How does a small helical protein grip a surface that mixes positive charges, aromatic rings and exposed backbone? Each polar group it buries must give up water and find a new partner, while each ring needs something to rest against. This is the problem posed by a site on large ribosomal subunit protein eL30, approached here with a 74-residue minibinder. All structures and binding effects below are computed predictions, and none has been measured.

Target sequence: MVAAKKTKKSLELINSRLQLVMKSGKYVLGYKQTLKMIRQSKAKLVILANNCPALRKSEIEYYAMLAKTGVHHYSGNNTELGTACGKYYRACTLAIIDPGDSDIIRSMPDQTGEK

Starting binder: GLEEKLIEAAKRLIKREHPNEEFDEEELEEMAEDLIAAAEKDKNAFLRKYEDRKDEEFKEELKEFVELFEEVNQ

This is the structural model for those sequences.
Amino acid sequence: MVAAKKTKKSLELINSRLQLVMKSGKYVLGYKQTLKMIRQSKAKLVILANNCPALRKSEIEYYAMLAKTGVHHYSGNNTELGTACGKYYRACTLAIIDPGDSDIIRSMPDQTGEK
Amino acid sequence: GLEEKLIEAAKRLIKREHPNEEFDEEELEEMAEDLIAAAEKDKNAFLRKYEDRKDEEFKEELKEFVELFEEVNQ
């Protein structure tokens, strides 16, 4: 019960930050374009829906590791991620190119696993 | 048929919304289907989302989409 309340609050925070990226920043949707942005070192943060196919997830994580791009595993599914992005369609992946006014990148935990 | 034309119109809208992106055809088909479903649910809310677009080509494609949508759903 307590864990569910914490998860819901975290999701609401990231959704709010995503909405600001959509209004003020630059992003790409879709797996192919996300991978392209990572490989070109243009992606600042990548977000994956919880139902992203395992092969896509593995490939993105690999290239993100090489490019030192942060990967966030969104707790919602592709429908929820699409809605959080202000779209009428599902989004399995999202690459943030420019966060704009959003602090979504600064608010992410350190990738090294440090506290 | 008309339904196929509607799907293609939805794809053009998505491509116009994201002019510098490349999409998988499978992703684009899914996105087009979702867009059509949103319009079926509430056409007026759907249109309000795009009313501030300044791109004349997008506006033209939106008009074509709406015309096809209405024709299919008669």

All mutations are in the binder. Each mutant is made from, and compared with, the current lead, which at first is the starting binder.

Q: Does changing glutamate 17 to tyrosine and aspartate 34 to phenylalanine reduce binding? Glu17 pairs with target Lys87 and hydrogen-bonds to Tyr89. Asp34 rests against target Tyr89 and holds Arg90 by both charge and backbone.

A: Yes, it greatly reduces predicted binding. No reliable complex emerges, plausibly because bulky rings cannot replace the salt bridges.

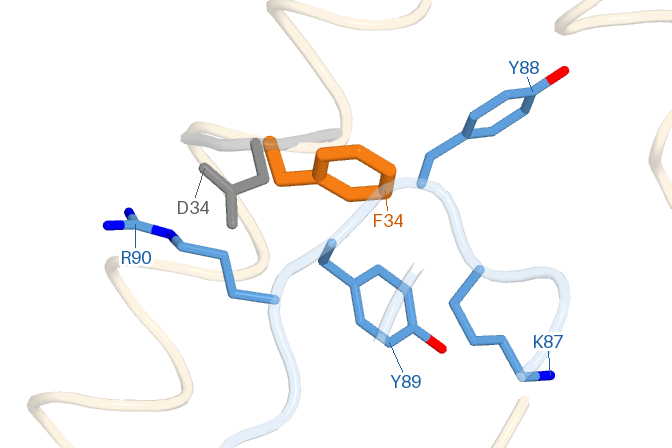
Aspartate 34 (gray) to phenylalanine (orange), overlaid on the earlier pose, with target Lys87, Tyr88, Tyr89 and Arg90 (blue). The close-ups each come from a single predicted structure, whose polar contacts are dashed; the text follows the consensus of the predictions, so the two can differ.

Q: Can you tell whether glutamate 22 to lysine, methionine 31 to glutamine and alanine 45 to valine damage the interface? The backbones of Glu22 and Ala45 hydrogen-bond to target Gln33 and Tyr88 respectively, and Met31 lies against target Tyr89.

A: Yes, predicted binding suffers badly. The binder's placement becomes uncertain, and no single mutation can be blamed.

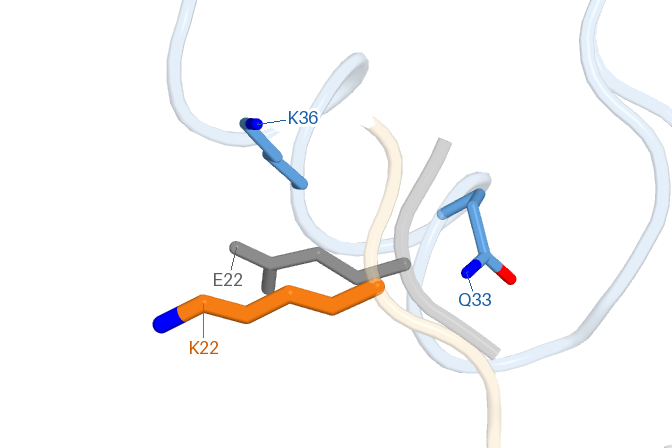
Glutamate 22 to lysine, with target Gln33 and Lys36.

Q: Should glutamate 17 to lysine, phenylalanine 23 to proline and leucine 35 to phenylalanine be considered a gain-of-binding combination? Glu17 engages target Lys87 and Tyr89, Phe23 grazes target Leu29, and Leu35 contacts target Tyr88 and Tyr89.

A: No, it is predicted to lose heavily. No convincing arrangement is found; repulsion between the new lysine and target Lys87 may contribute.

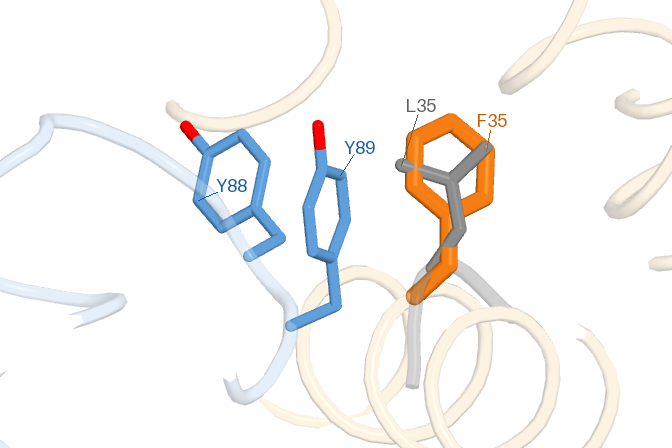
Leucine 35 to phenylalanine, with target Tyr88 and Tyr89.

Q: Does changing glutamate 21 to aspartate and aspartate 34 to leucine reduce binding? Glu21 touches target Val28 and Gln33 and hydrogen-bonds to the Leu29 backbone. Asp34 holds target Tyr89 and Arg90.

A: Yes, modelled binding falls steeply. The complex is poorly defined, perhaps because aspartate has less reach and leucine cannot pair with arginine.

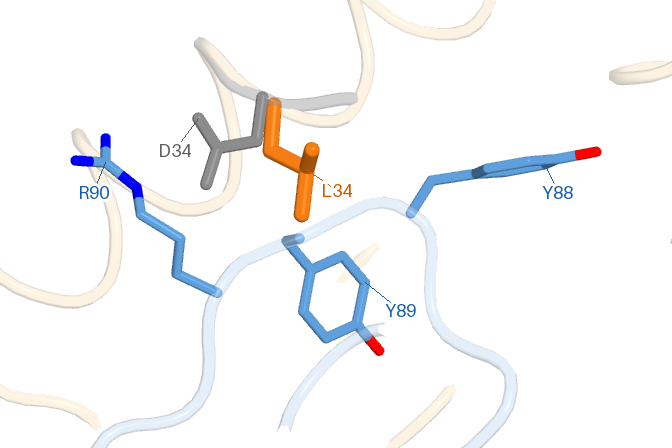
Aspartate 34 to leucine, overlaid on the earlier pose, with target Tyr88, Tyr89 and Arg90.

Q: Would glutamate 21 to isoleucine and glutamate 27 to valine damage the interface? These acids hydrogen-bond to the target backbone at Leu29 and Tyr31 respectively, and Glu27 also covers target Gly30.

A: Yes, binding is expected to suffer severely. There is no trustworthy structure to inspect, though neither new side chain can accept a hydrogen bond. Either mutation could be responsible.

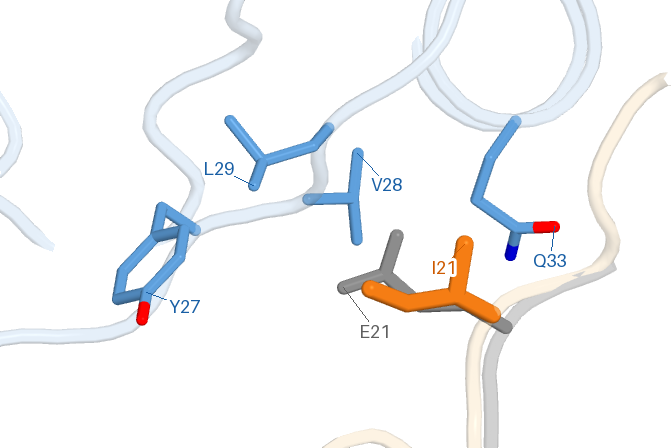
Glutamate 21 to isoleucine, overlaid on the earlier pose, with target Tyr27, Val28, Leu29 and Gln33.

Q: Should aspartate 52 to glutamine with glutamate 61 to alanine count as a gain-of-binding mutant? The old residues, in the third and fourth helices, have no lasting target contact.

A: Yes, it gains predicted binding and becomes the current lead. Neither replacement engages the target, so contacts do not explain the gain.

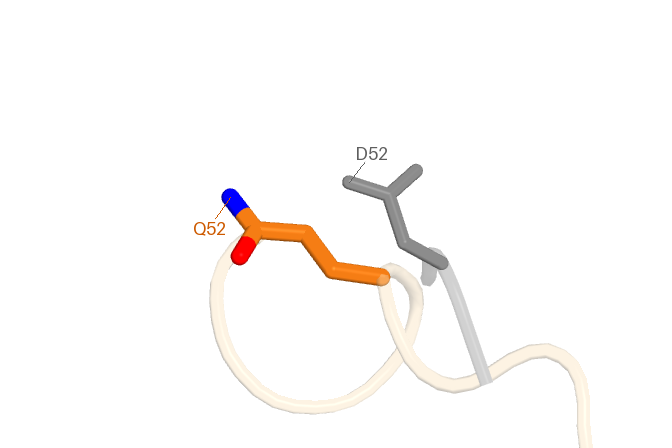
Aspartate 52 to glutamine, with no target residue close enough to draw.

Q: Does changing glycine 1 to serine and glutamate 21 to methionine reduce binding? Gly1 has no regular partner on the target. Glu21, in a loop, touches target Val28 and Gln33 and bonds to the backbone of Leu29 and Gly30.

A: No, it increases predicted binding, and both mutations are kept. Met21 lies across target Tyr27, Val28, Leu29 and Gln33, while Ser1 stays unengaged and binder Phe23 leaves target Gly30. A flexible nonpolar chain probably suits this largely hydrophobic strand, although methionine is not tested alone.

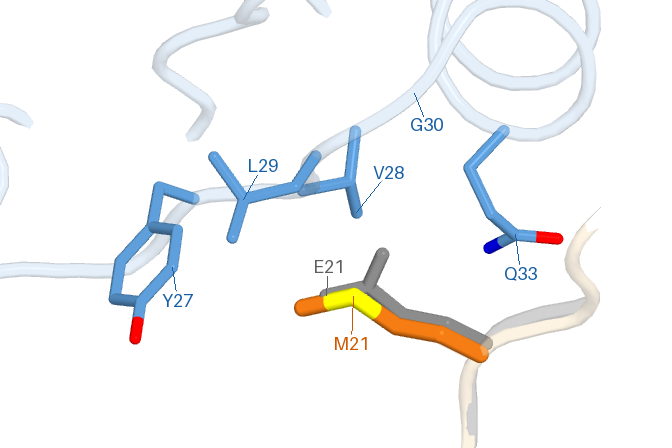
Glutamate 21 to methionine, with target Tyr27, Val28, Leu29, Gly30 and Gln33.

Q: Can you tell whether lysine 49 to isoleucine damages the interface? From the third helix, Lys49 hydrogen-bonds to the backbone of target Gly86 and leans on Tyr88.

A: Yes, predicted binding suffers greatly. Ile49 still meets target Tyr88, but the hydrogen bond is gone, as is the packing of binder Glu22 against target Lys32 and binder Leu35 against target Tyr88. Lysine probably fits because it offers both a nonpolar stem and a hydrogen-bonding tip.

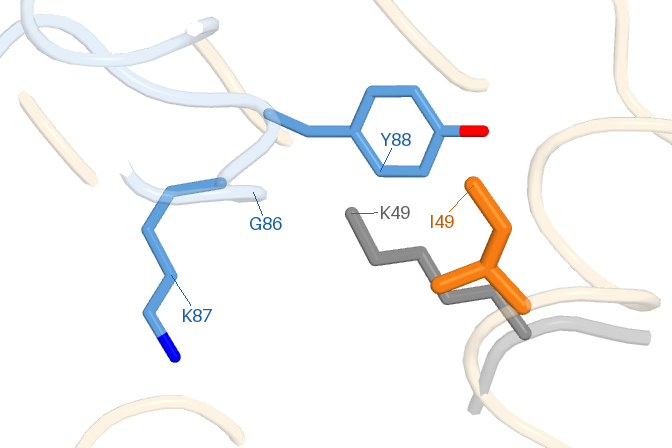
Lysine 49 to isoleucine, with target Gly86, Lys87 and Tyr88.

Q: Should glutamate 22 to histidine with glutamate 30 to arginine be considered a gain-of-binding mutant? Glu22 forms a salt bridge with target Lys32 and a backbone hydrogen bond to Gln33. Glu30 rests against target Arg90.

A: No, it loses much of its modelled binding. His22 only brushes target Gln33. Arg30 bonds to the backbone of target Arg90 but brings like charges together, which, with the lost bridge, probably outweighs that bond.

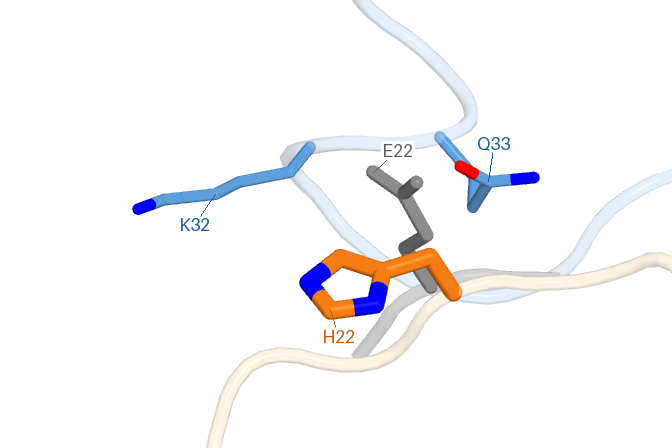
Glutamate 22 to histidine, with target Lys32 and Gln33.

Q: Does changing alanine 10 to glycine, aspartate 55 to alanine and lysine 59 to glutamine reduce binding? Located in the first helix, a loop and the fourth helix, none consistently touches the target.

A: No, computed binding increases, making this the current lead. The new residues also stay off the target, and binder Leu35 loses contact with target Tyr88, leaving the improvement unexplained.

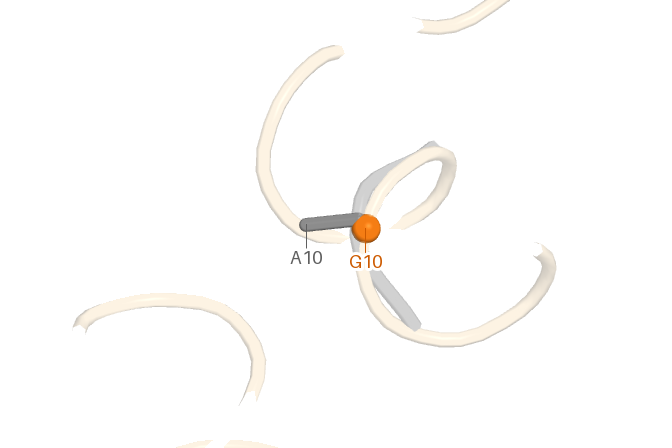
Alanine 10 to glycine, with no target residue close enough to draw.

Q: Would histidine 18 to asparagine, glutamate 27 to aspartate and aspartate 34 to glycine damage the interface? His18 hydrogen-bonds to target Tyr89, Glu27 contacts target Gly30 and Tyr31 and pairs with Arg56, and Asp34 holds target Tyr89 and Arg90.

A: Yes, predicted binding suffers badly. Asn18 bonds to target Lys87 and Tyr89, and Asp27 to the target backbone from Tyr31 to Gln33. Apparently these bonds cannot make up for the lost salt bridges to target Arg56 and Arg90.

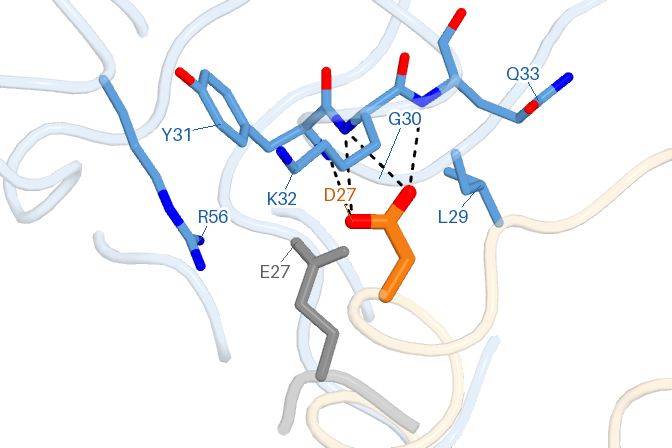
Glutamate 27 to aspartate, with target Leu29 through Gln33 and Arg56.

Q: Should isoleucine 14 to phenylalanine with glutamate 27 to isoleucine count as a gain-of-binding mutant? Ile14 grazes target Tyr89, and Glu27 engages target Gly30, Tyr31 and Arg56.

A: No, the predicted loss is large. The binder finds no dependable position, possibly because isoleucine satisfies neither backbone nor arginine; the added ring may also crowd its neighbours.

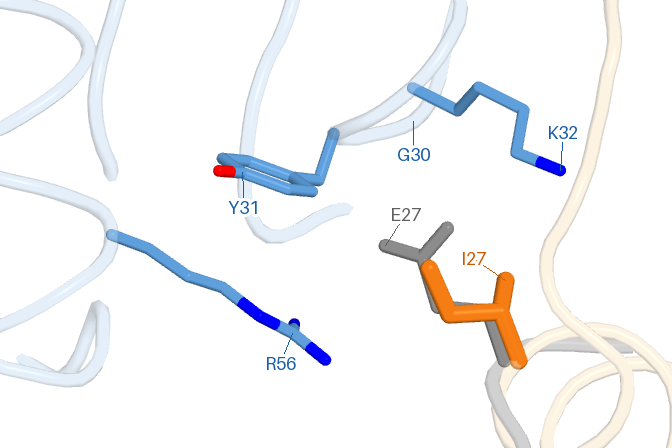
Glutamate 27 to isoleucine, overlaid on the earlier pose, with target Gly30, Tyr31, Lys32 and Arg56.

Q: Does changing asparagine 20 to serine and methionine 31 to valine reduce binding? Asn20 skims target Gln33, and Met31 lies against target Tyr89.

A: Yes, it sharply reduces modelled binding. Both replacements keep those contacts, but binder Glu17 lets go of target Tyr89, and binder Glu27 of target Arg56. Short, branched valine may shift how the second helix sits.

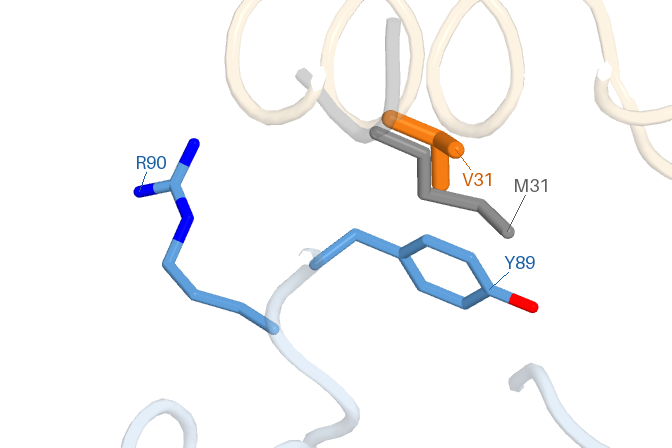
Methionine 31 to valine, with target Tyr89 and Arg90.

Q: Can you tell whether arginine 53 to tyrosine damages the interface? This loop arginine has no persistent target contact.

A: No, it is predicted to benefit binding and joins the current lead. Tyr53 lightly touches target Lys87, while binder Glu17 loses packing against target Tyr89. Such faint contact explains little, but removing a positive charge near the target's lysine may help.

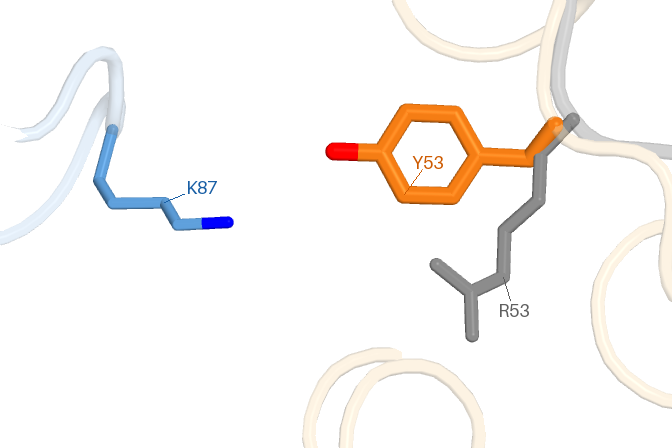
Arginine 53 to tyrosine, with target Lys87.

Q: Should phenylalanine 23 to aspartate, aspartate 34 to asparagine and alanine 45 to isoleucine be considered a gain-of-binding combination? Phe23 and Ala45 graze target Leu29 and Tyr88 respectively, and Asp34 pairs with target Arg90.

A: No, it loses heavily in the prediction, with no credible complex. Asparagine has aspartate's shape without its charge, which may matter, though the other mutations could share the blame.

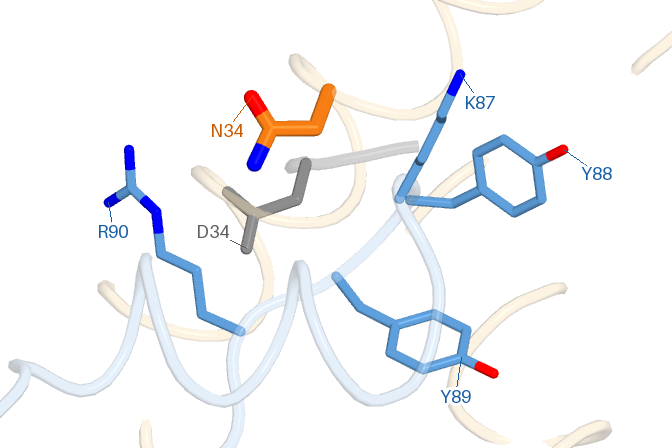
Aspartate 34 to asparagine, with target Lys87, Tyr88, Tyr89 and Arg90.

Q: Does changing asparagine 20 to glutamine and phenylalanine 23 to tryptophan reduce binding? These loop residues just reach target Gln33 and Leu29 respectively.

A: No, predicted binding holds about level, and the current lead is unchanged. Gln20 still skims target Gln33, while Trp23 settles against target Leu29, suggesting that extra packing here adds little.

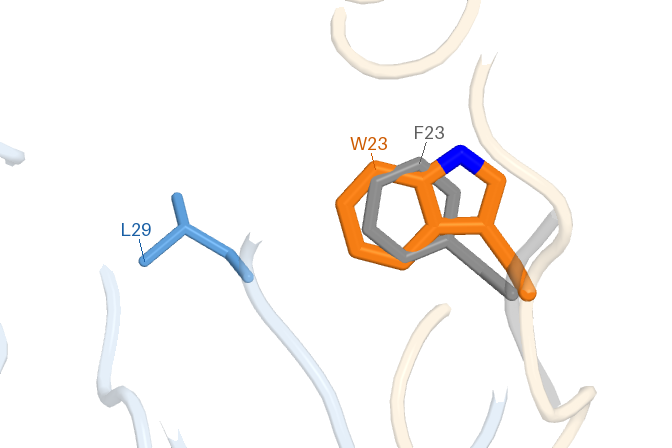
Phenylalanine 23 to tryptophan, with target Leu29.

Q: Would isoleucine 14 to leucine and aspartate 34 to glycine damage the interface? Ile14 brushes target Tyr89, and Asp34 grips target Tyr89 and Arg90.

A: Yes, binding is expected to suffer severely. Leu14 presses against target Tyr89, but Gly34 hardly reaches the target, and the bonds from binder Glu17 to target Tyr89 and binder Glu27 to target Arg56 disappear. Losing the aspartate anchor probably unsettles the wider interface.

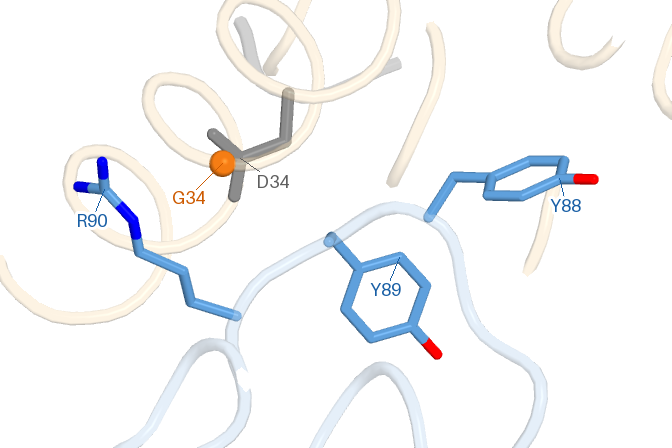
Aspartate 34 to glycine, with target Tyr88, Tyr89 and Arg90.

Q: Should glutamate 17 to arginine, aspartate 24 to asparagine and glutamate 27 to arginine count as a gain-of-binding combination? The glutamates pair with target Lys87 and Arg56 respectively, and Asp24 skirts target Tyr31, Lys32 and Arg56.

A: No, computed binding drops steeply. No well-defined complex forms, plausibly because both salt bridges turn into repulsions.

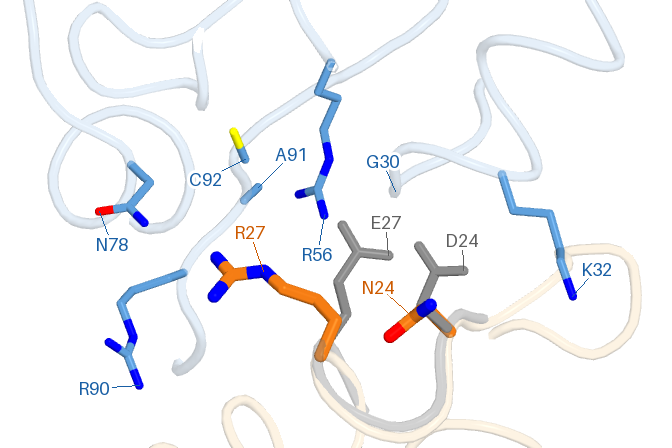
Glutamate 27 to arginine and aspartate 24 to asparagine, overlaid on the earlier pose, with target residues including Gly30, Lys32, Arg56 and Arg90.

Q: Does aspartate 34 to leucine alone reduce binding? Asp34 lies against target Tyr89 and Arg90, bonding to the arginine's side chain and backbone.

A: Yes, it greatly reduces predicted binding, leaving no reliable placement. Leucine is similarly branched but nonpolar, so the carboxylate probably matters, consistent with the losses in every other mutant that replaces it.

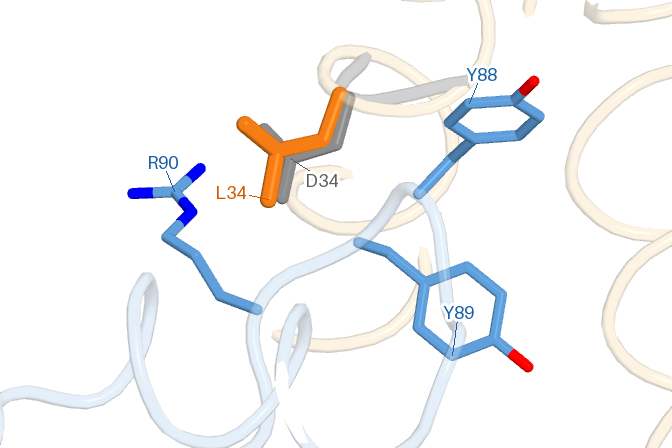
Aspartate 34 to leucine, overlaid on the earlier pose, with target Tyr88, Tyr89 and Arg90.

The best design overall carries Ser1, Gly10, Met21, Gln52, Tyr53, Ala55, Gln59 and Ala61. It is predicted to bind far better than the start, with a confidently modelled interface.

Final binder: SLEEKLIEAGKRLIKREHPNMEFDEEELEEMAEDLIAAAEKDKNAFLRKYEQYKAEEFQEALKEFVELFEEVNQ

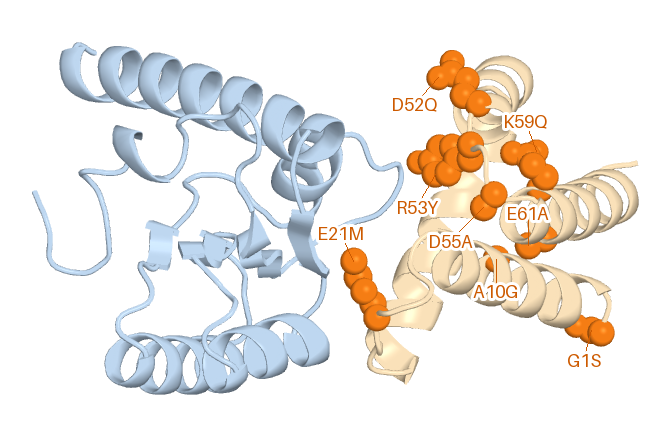
The final complex, with the target pale blue, the binder pale orange and side chains that differ from the start as orange spheres.

The predictions favor a binder that meets this target's positive charges with well-placed acids. The clearest case is Asp34 against target Arg90. Glu27 against target Arg56 and Glu17 against target Lys87 also appear important, although they are only changed alongside other residues. Position 49 favors lysine, which reaches the backbone of target Gly86.

Around these anchors, the models favor nonpolar packing: Met21 along target Tyr27 and Val28, Met31 and Leu35 against target Tyr89, and Ala38, Phe46 and Tyr50 around target Tyr88. Binder His18, Glu22 and Glu30 add polar residues facing target Tyr89, Lys32 and Arg90 respectively, and tyrosine is preferred to arginine at position 53.

The predictions argue against removing or reversing the anchoring charges, even in exchange for extra contacts, and more tentatively against short branched side chains at positions 31 and 49. Most predicted gains come from positions at or beyond the edge of the interface, with the anchors left intact.